Side-chain changes in a minibinder designed against a hemerythrin-like protein

The target was the hemerythrin-like metal-binding domain-containing protein of Clostridium thermobutyricum.

Target sequence: MNNELDKYMLGQELIDEDHKELFKLVYKSYNIILDKFSLDKYDKIVDVIEELRDYTIYHFNREEELMLEMKYNKFFSHKVQHIEFIKKLEDINLNDIDKDQENYIKGLLDFVLDWIQNHILYMDSQFVDFYNNKIKKS

Starting binder sequence: SRARRLRRLIDSYFGLLADALDELRQLVARIMQSPDPERRRFQLRRIIRIYRESIELTVRRIRREAQ

Structure prediction before any mutation:
């Protein structure tokens, strides 16, 4: 698991630490919903998904502040992607989750993980490249 | 001079703002290609709101740096 995360570490400490926490929350959510022996897993999964949404908002705000500090020329288009993803997280209906909705939750986590992985590799990586180039020229 | 510093500060944000306007123009053009008028209206309101809020954040940052 930790070796699998290395390719998502971009080399900027603030961003990498927040990304590690995002992955931790996603994998914790998988562990909860895939646990065949937990009787209270549906209550636990609601709590963790809400924590994931809240941490995602926190992390996006921190990224955006750094982007403005560095005057990142793609800040606006990056923020559009953040807001679109938050909208999808806010639209999640967690009322009365039971066994019939377990596949829905697994599908949601697959979407979230894929989105985070691609966003880091293709969008955040561009910002970190910009950040590192700007620091080298100072 | 204070005026020279302020001009340099505003100039340092110009690239970001110019790129944002070009991106907004392209996004609006893509939205207008959708055949559904209700979806176009919804998407336009949403993207304009996001860009307005992002401009407001940028201006607040400029004000703080100008102090």
């Amino acid at each position: 698991m930790n070796n699998e995360l290395d390719k998502y570490m971009l080399g900027q400490e603030l961003i990498d630490e927040d990304h590690k926490e995002l992955f931790k929350l996603v994998y914790k959510s998988y562990n909860i919903i895939l646990d065949k022996f937990s009787l209270d897993k549906y209550d636990k999964i609601v709590d963790v998904i809400e924590e994931l949404r809240d941490y995602t908002i926190y992390h996006f705000n921190r990224e955006e502040e750094l982007m403005l500090e560095m005057k990142y020329n793609k800040f606006f288009s990056h923020k559009v992607q953040h807001i679109e993803f938050i909208k999808k997280l806010e639209d999640i209906n967690l009322n009365d989750i039971d066994k019939d909705q377990e596949n829905y939750i697994k599908g949601l986590l697959d979407f979230v993980l894929d989105w985070i992985q691609n966003h880091i590799l293709y969008m955040d990586s561009q910002f970190v490249d910009f950040y590192n180039n700007k620091i080298k020229k100072s | 001079s204070r005026a020279r510093r302020l001009r340099r500060l505003i100039d340092s944000y110009f690239g970001l703002l110019a790129d944002a306007l070009d991106e907004l123009r392209q996004l609006v053009a893509r939205i207008m290609q959708s055949p559904d008028p209700e979806r176009r209206r919804f998407q336009l309101r949403r993207i304009i709101r996001i860009y307005r809020e992002s401009i407001e954040l940028t201006v607040r940052r400029i004000r703080r740096e100008a102090q």

All structures and effects described here were computed predictions, and none was checked by experiment.

The first mutant gave the binder phenylalanine in place of Leu16, lysine in place of Ala20 and arginine in place of Ile47. On the target, Leu16 had touched Lys71, Tyr72 and Phe76, Ala20 had touched Phe76, and Ile47 had touched Val80. The combination was predicted to destabilize the complex severely. No reliable pose emerged, perhaps because these largely nonpolar contacts could not accommodate the added bulk and charge.

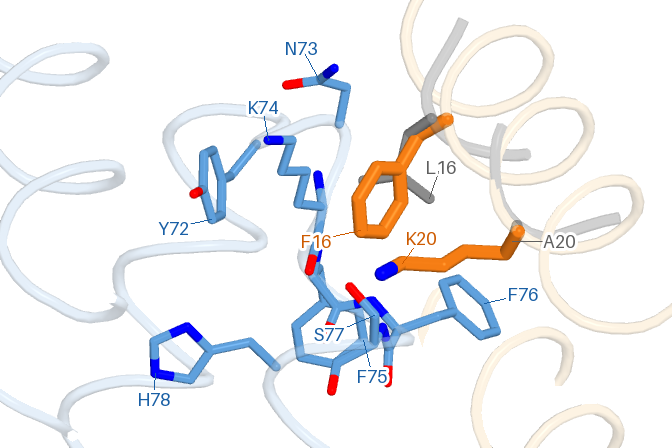
Phenylalanine in place of Leu16 and lysine in place of Ala20, overlaid on the earlier pose, with old side chains gray, new ones orange and target residues Tyr72 to His78 blue. Here and below, any dashes link polar atoms that lie close in one sampled model; the text counts only contacts that most of the models share.

Leucine was next put in place of Ile55, which lay against target Phe76 from the second helix. This change was predicted to stabilize the complex, and the mutant became the running best. Leu55 kept the contact, while binder Leu57 gained one with target Lys79. Moving the side-chain branch outward probably improved the fit against the ring.

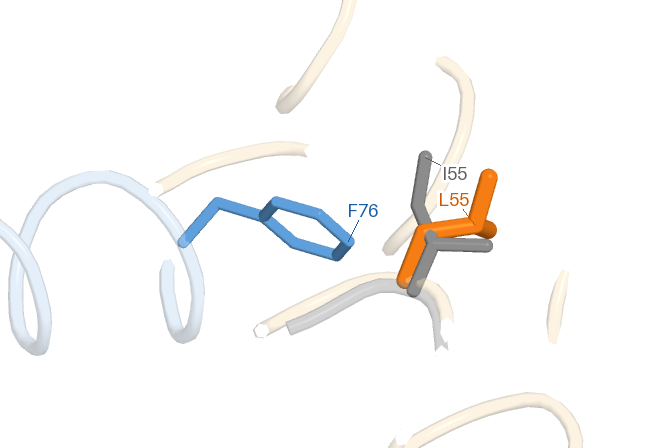
Leucine in place of Ile55, beside target Phe76.

Aspartate in place of Leu27 altered a first-helix site without lasting target contact. The predicted effect was destabilizing. Asp27 also stayed clear of the target, and binder Glu23 gained a hydrogen bond to the backbone of target Ser77, so the contacts did not explain the loss.

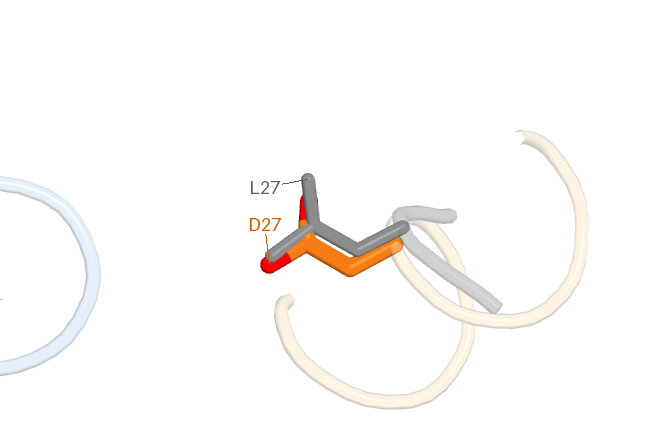
Aspartate in place of Leu27, with no target residue near enough to show.

Glutamine went in place of Asp19, a first-helix residue that touched and hydrogen-bonded to target Asn73. Strong destabilization was predicted, and the binder could not be placed with confidence. The longer, neutral side chain may have fitted poorly with the rest of the interface as it then stood.

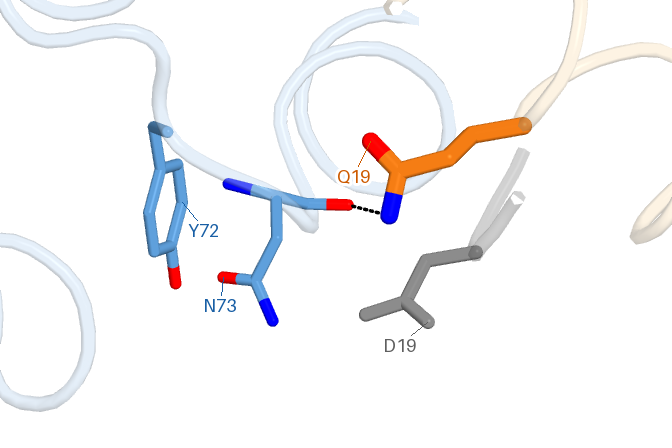
Glutamine in place of Asp19, near target Tyr72 and Asn73.

Another mutant carried leucine in place of Tyr13, which rested on target Lys71 from the first helix. It was predicted to destabilize the complex greatly and gave no dependable pose. Possibly leucine could not replace the broad surface that a ring offers a lysine chain.

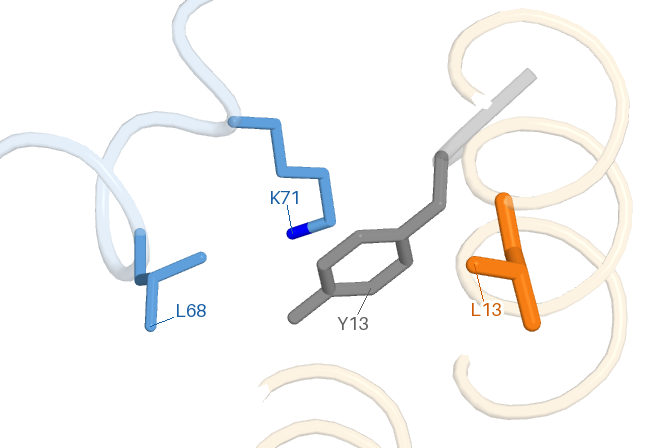
Leucine in place of Tyr13, overlaid on the earlier pose near target Leu68 and Lys71.

Arginine in place of Glu23 was paired with leucine in place of Arg61. Glu23 had hydrogen-bonded to target Ser77, while Arg61 had formed a salt bridge with target Glu65 and touched Leu68 and Glu69. The pair was predicted to be highly destabilizing, leaving the pose uncertain. Reversing one charge and removing another probably disrupted polar contacts on both helices.

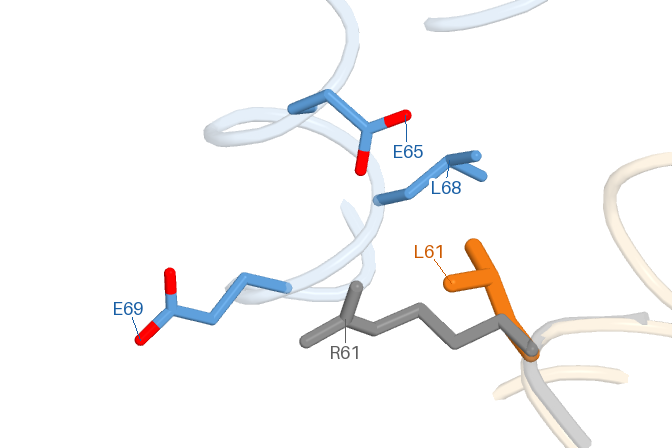
Leucine in place of Arg61, overlaid on the earlier pose near target Glu65, Leu68 and Glu69.

Arginine was tried alone in place of Leu16, which touched target Lys71, Tyr72 and Phe76. The complex was predicted to lose much of its stability. No trustworthy pose remained, suggesting that a positive charge was ill suited to aromatic rings beside a lysine.

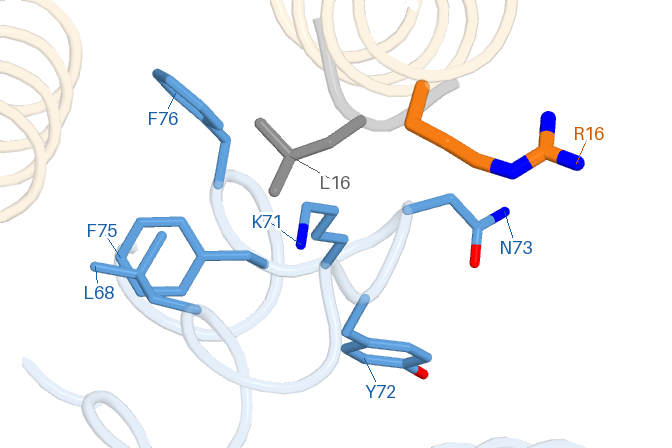
Arginine in place of Leu16, overlaid on the earlier pose near target Lys71, Tyr72 and Phe76.

Leucine in place of Ser54, a neighbor of target Phe76, accompanied isoleucine in place of Arg61, the salt-bridge partner of target Glu65. Together they were predicted to destabilize the complex sharply, and the binder's position was unresolved. Crowding at the ring, loss of the salt bridge, or both could have been responsible.

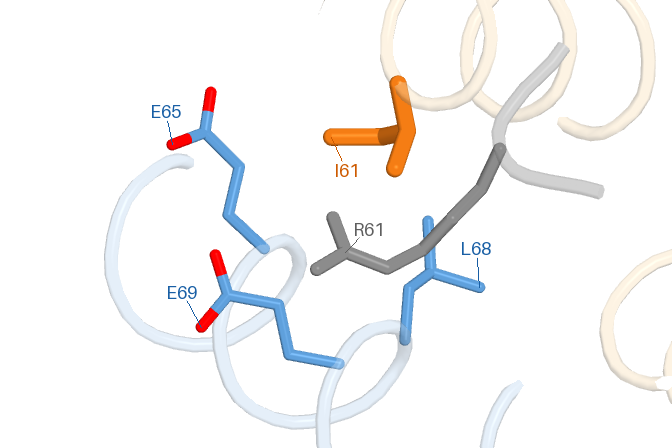
Isoleucine in place of Arg61, near target Glu65, Leu68 and Glu69.

Glutamine in place of Asp19 was then combined with alanine in place of Ser54. The old residues had contacted target Asn73 and Phe76, respectively. This mutant was predicted to stabilize the complex and became the running best. Gln19 hydrogen-bonded to the target backbone at Tyr72 and lay against Asn73 and Phe76, Ala54 met target Lys79, and binder Leu17 left Phe76. Since glutamine alone had been unfavorable, the smaller alanine may have let the helices settle where glutamine could reach the backbone.

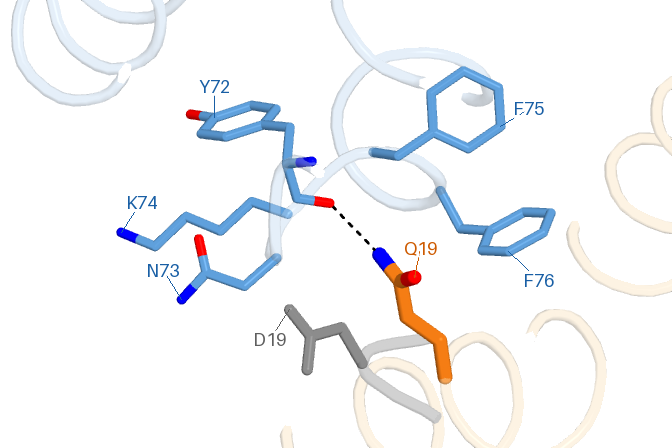
Glutamine in place of Asp19, near target Tyr72 to Phe76, with the old binder overlaid on the new pose.

Alanine in place of Arg30 shortened a first-helix side chain that had no persistent target partner. Predicted stability was essentially unchanged, and the change was not kept. Binder Leu17 regained target Phe76, but Ala30 made no lasting contact, consistent with a site outside the interface.

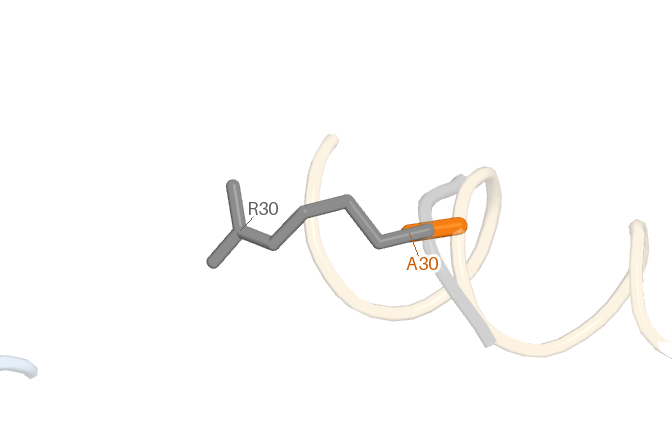
Alanine in place of Arg30, with the old binder overlaid on the new pose and no target residue within range.

Isoleucine in place of Glu23 came with tyrosine in place of Arg61. By then Glu23 touched target Lys74 and hydrogen-bonded to Ser77 and the Phe76 backbone. Arg61 formed a salt bridge with target Glu64, bonded to the Asn61 backbone and touched Glu65. A large destabilization was predicted, with no credible pose. The likely cost was the loss of charged groups that neither replacement could supply.

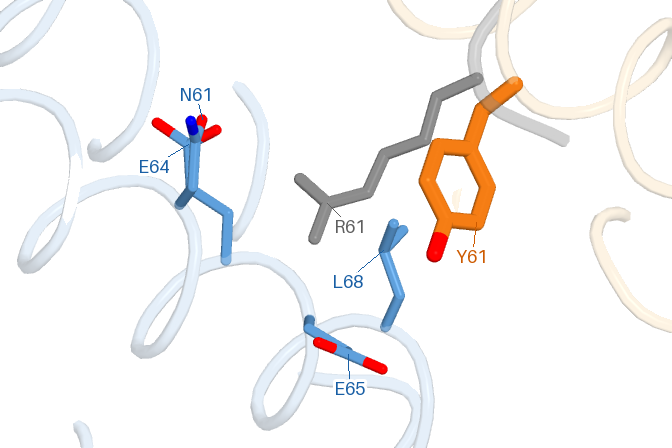
Tyrosine in place of Arg61, overlaid on the earlier pose near target Asn61, Glu64, Glu65 and Leu68.

The next mutant had glycine in place of Ala20 and serine in place of Leu57, which had rested on target Phe76 and Lys79, respectively. These changes were predicted to destabilize the complex heavily. Gly20 only grazed Phe76, and Ser57 merely brushed target Leu68, Phe75 and Lys79. Binder Gln19 lost its packing against target Asn73, and binder Glu23 its bond to the Ser77 side chain. Reduced nonpolar surface and glycine's flexibility probably loosened the interface.

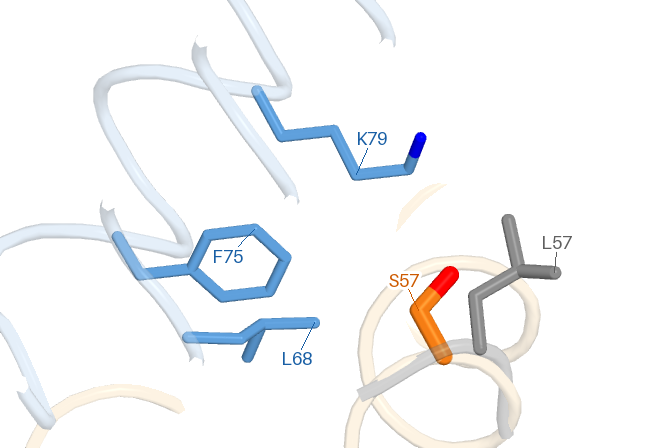
Serine in place of Leu57, near target Leu68, Phe75 and Lys79, with the old binder overlaid on the new pose.

Leucine was put in place of Tyr51, a second-helix residue that covered target Phe76 and Val80 and hydrogen-bonded to Ser77. The prediction was a far less stable complex of uncertain arrangement. Leucine lacks both the ring and the hydroxyl, and either may have mattered.

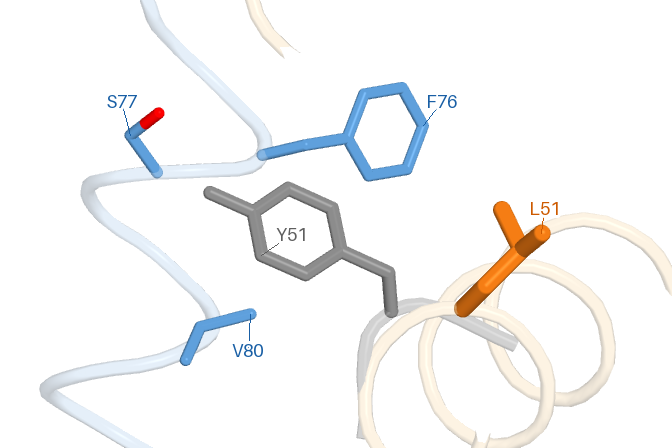
Leucine in place of Tyr51, overlaid on the earlier pose near target Phe76, Ser77 and Val80.

Aspartate was again introduced in place of Leu27, which still had no regular target contact. This time it was predicted to stabilize the complex and was carried forward. Asp27 lightly touched target Ser77, and binder Arg61 gained a hydrogen bond to target Asn61. The intervening changes at binder positions 19 and 54 may have brought this site nearer a polar partner.

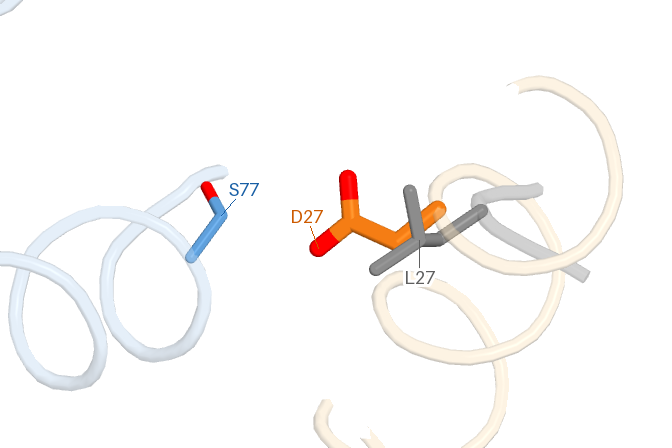
Aspartate in place of Leu27, beside target Ser77.

A triple mutant had glutamate in place of Ser12, phenylalanine in place of Val59 and arginine in place of binder Glu65. The first two sites lacked steady target contacts, whereas binder Glu65 sat near the target's own Glu65. The set was predicted to stabilize the complex and became the running best. Glu12 and Phe59 remained unengaged. Binder Arg65 and Arg61 both formed salt bridges with target Glu65, and Arg61 gave up its bond to Asn61. Turning repulsion into attraction was a plausible cause, although that change was not isolated.

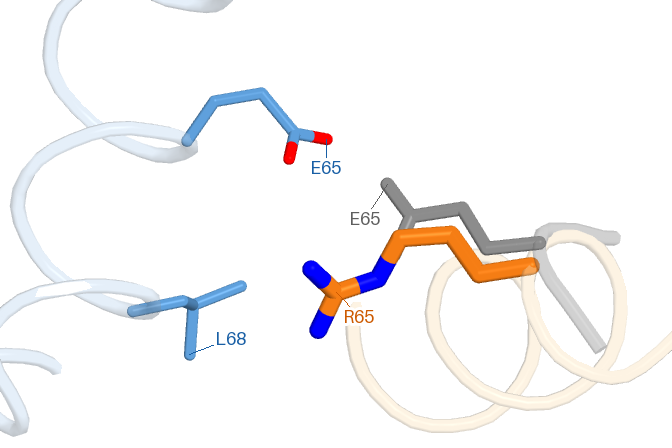
Arginine in place of binder Glu65, near target Glu65 and Leu68.

Serine in place of Glu12 and aspartate in place of Gln19 restored two starting residues. Glu12 had no fixed partner, while Gln19 bonded to the target backbone at Tyr72 and Asn73 and touched Asn73 and Phe76. The reversion was predicted to destabilize the complex. Asp19 kept only the Phe76 contact, and binder Glu23 lost its bond to the target Phe75 backbone, although Ala54 gained contact with Phe76. Aspartate was probably too short to reach the backbone in this pose.

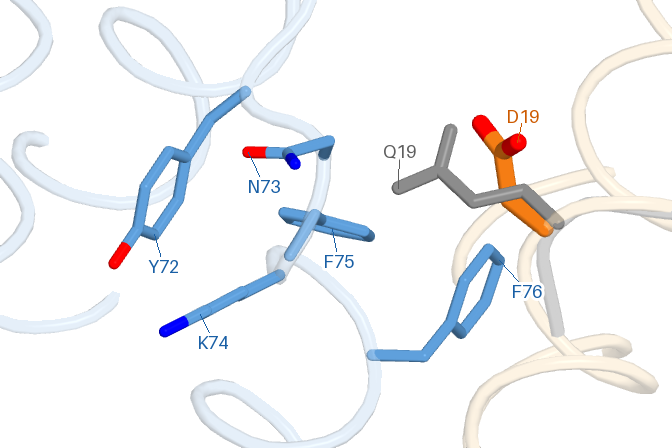
Aspartate in place of Gln19, near target Tyr72 to Phe76.

Isoleucine in place of Leu16, leucine in place of Ala20 and proline in place of Ala54 were tried together. Leu16 and Ala20 had touched target Phe76, and Ala54 target Lys79. Severe destabilization was predicted, without a well-defined pose. Proline may have distorted the second helix, or the other changes may have spoiled the fit around the ring.

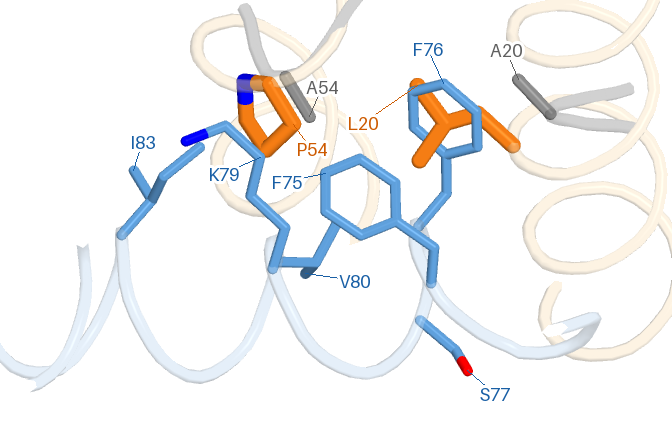
Proline in place of Ala54 and leucine in place of Ala20, overlaid on the earlier pose near target Phe76, Lys79 and Val80.

Asparagine went in place of Ala20, whose methyl group lay against target Phe76. It was predicted to destabilize the complex greatly. Asn20 touched target Asn73 and Phe76 and bonded to the backbone of Tyr72, Phe75 and Phe76. However, binder Gln19 lost its Tyr72 bond and Phe76 contact, and binder Glu23 its Phe75 bond. The larger residue apparently made its contacts at its neighbors' expense.

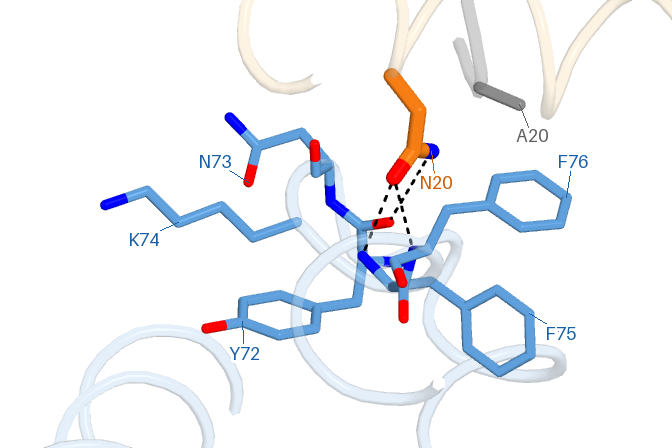
Asparagine in place of Ala20, near target Tyr72 to Phe76, with the old binder overlaid on the new pose.

The best design overall carried Glu12, Gln19, Asp27, Ala54, Leu55, Phe59 and Arg65. Its complex was confidently modelled and predicted to be far more stable than the starting one.

Final binder sequence: SRARRLRRLIDEYFGLLAQALDELRQDVARIMQSPDPERRRFQLRRIIRIYREALELTFRRIRRRAQ

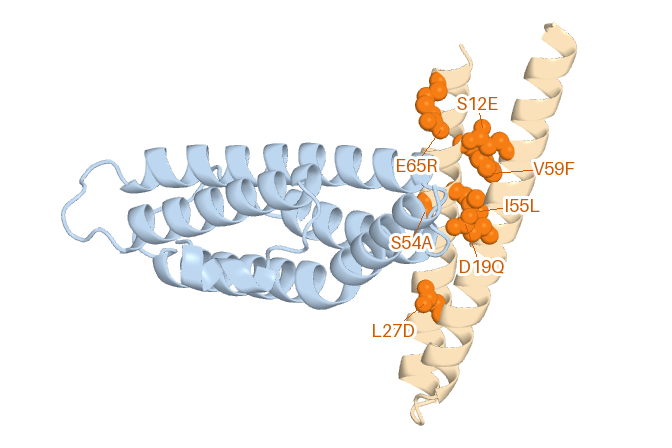
The final complex, with the target pale blue, the binder pale orange and side chains that differ from the start as orange spheres.

The predictions favored a binder that enclosed target Phe76 with Leu16, a small Ala20, an aromatic Tyr51, Leu55 and Thr58. Binder Ile50, Ala54 and Leu57 extended this nonpolar surface across target Lys79, Val80 and Ile83. Target residues Tyr72 to Ser77 called for hydrogen-bonding partners, namely glutamate at binder position 23 and glutamine at 19, the latter favored only alongside Ala54. Complementary charges lined the edges, where binder Arg61 and Arg65 faced the target's Glu64 and Glu65 patch, Arg46 faced target Glu84, and Glu53 faced target Lys87. Single changes argued against arginine at binder position 16, asparagine at 20 and leucine at 13 or 51. Combined changes argued, less specifically, against glycine or proline at helical contact sites and against giving up Glu23 or Arg61.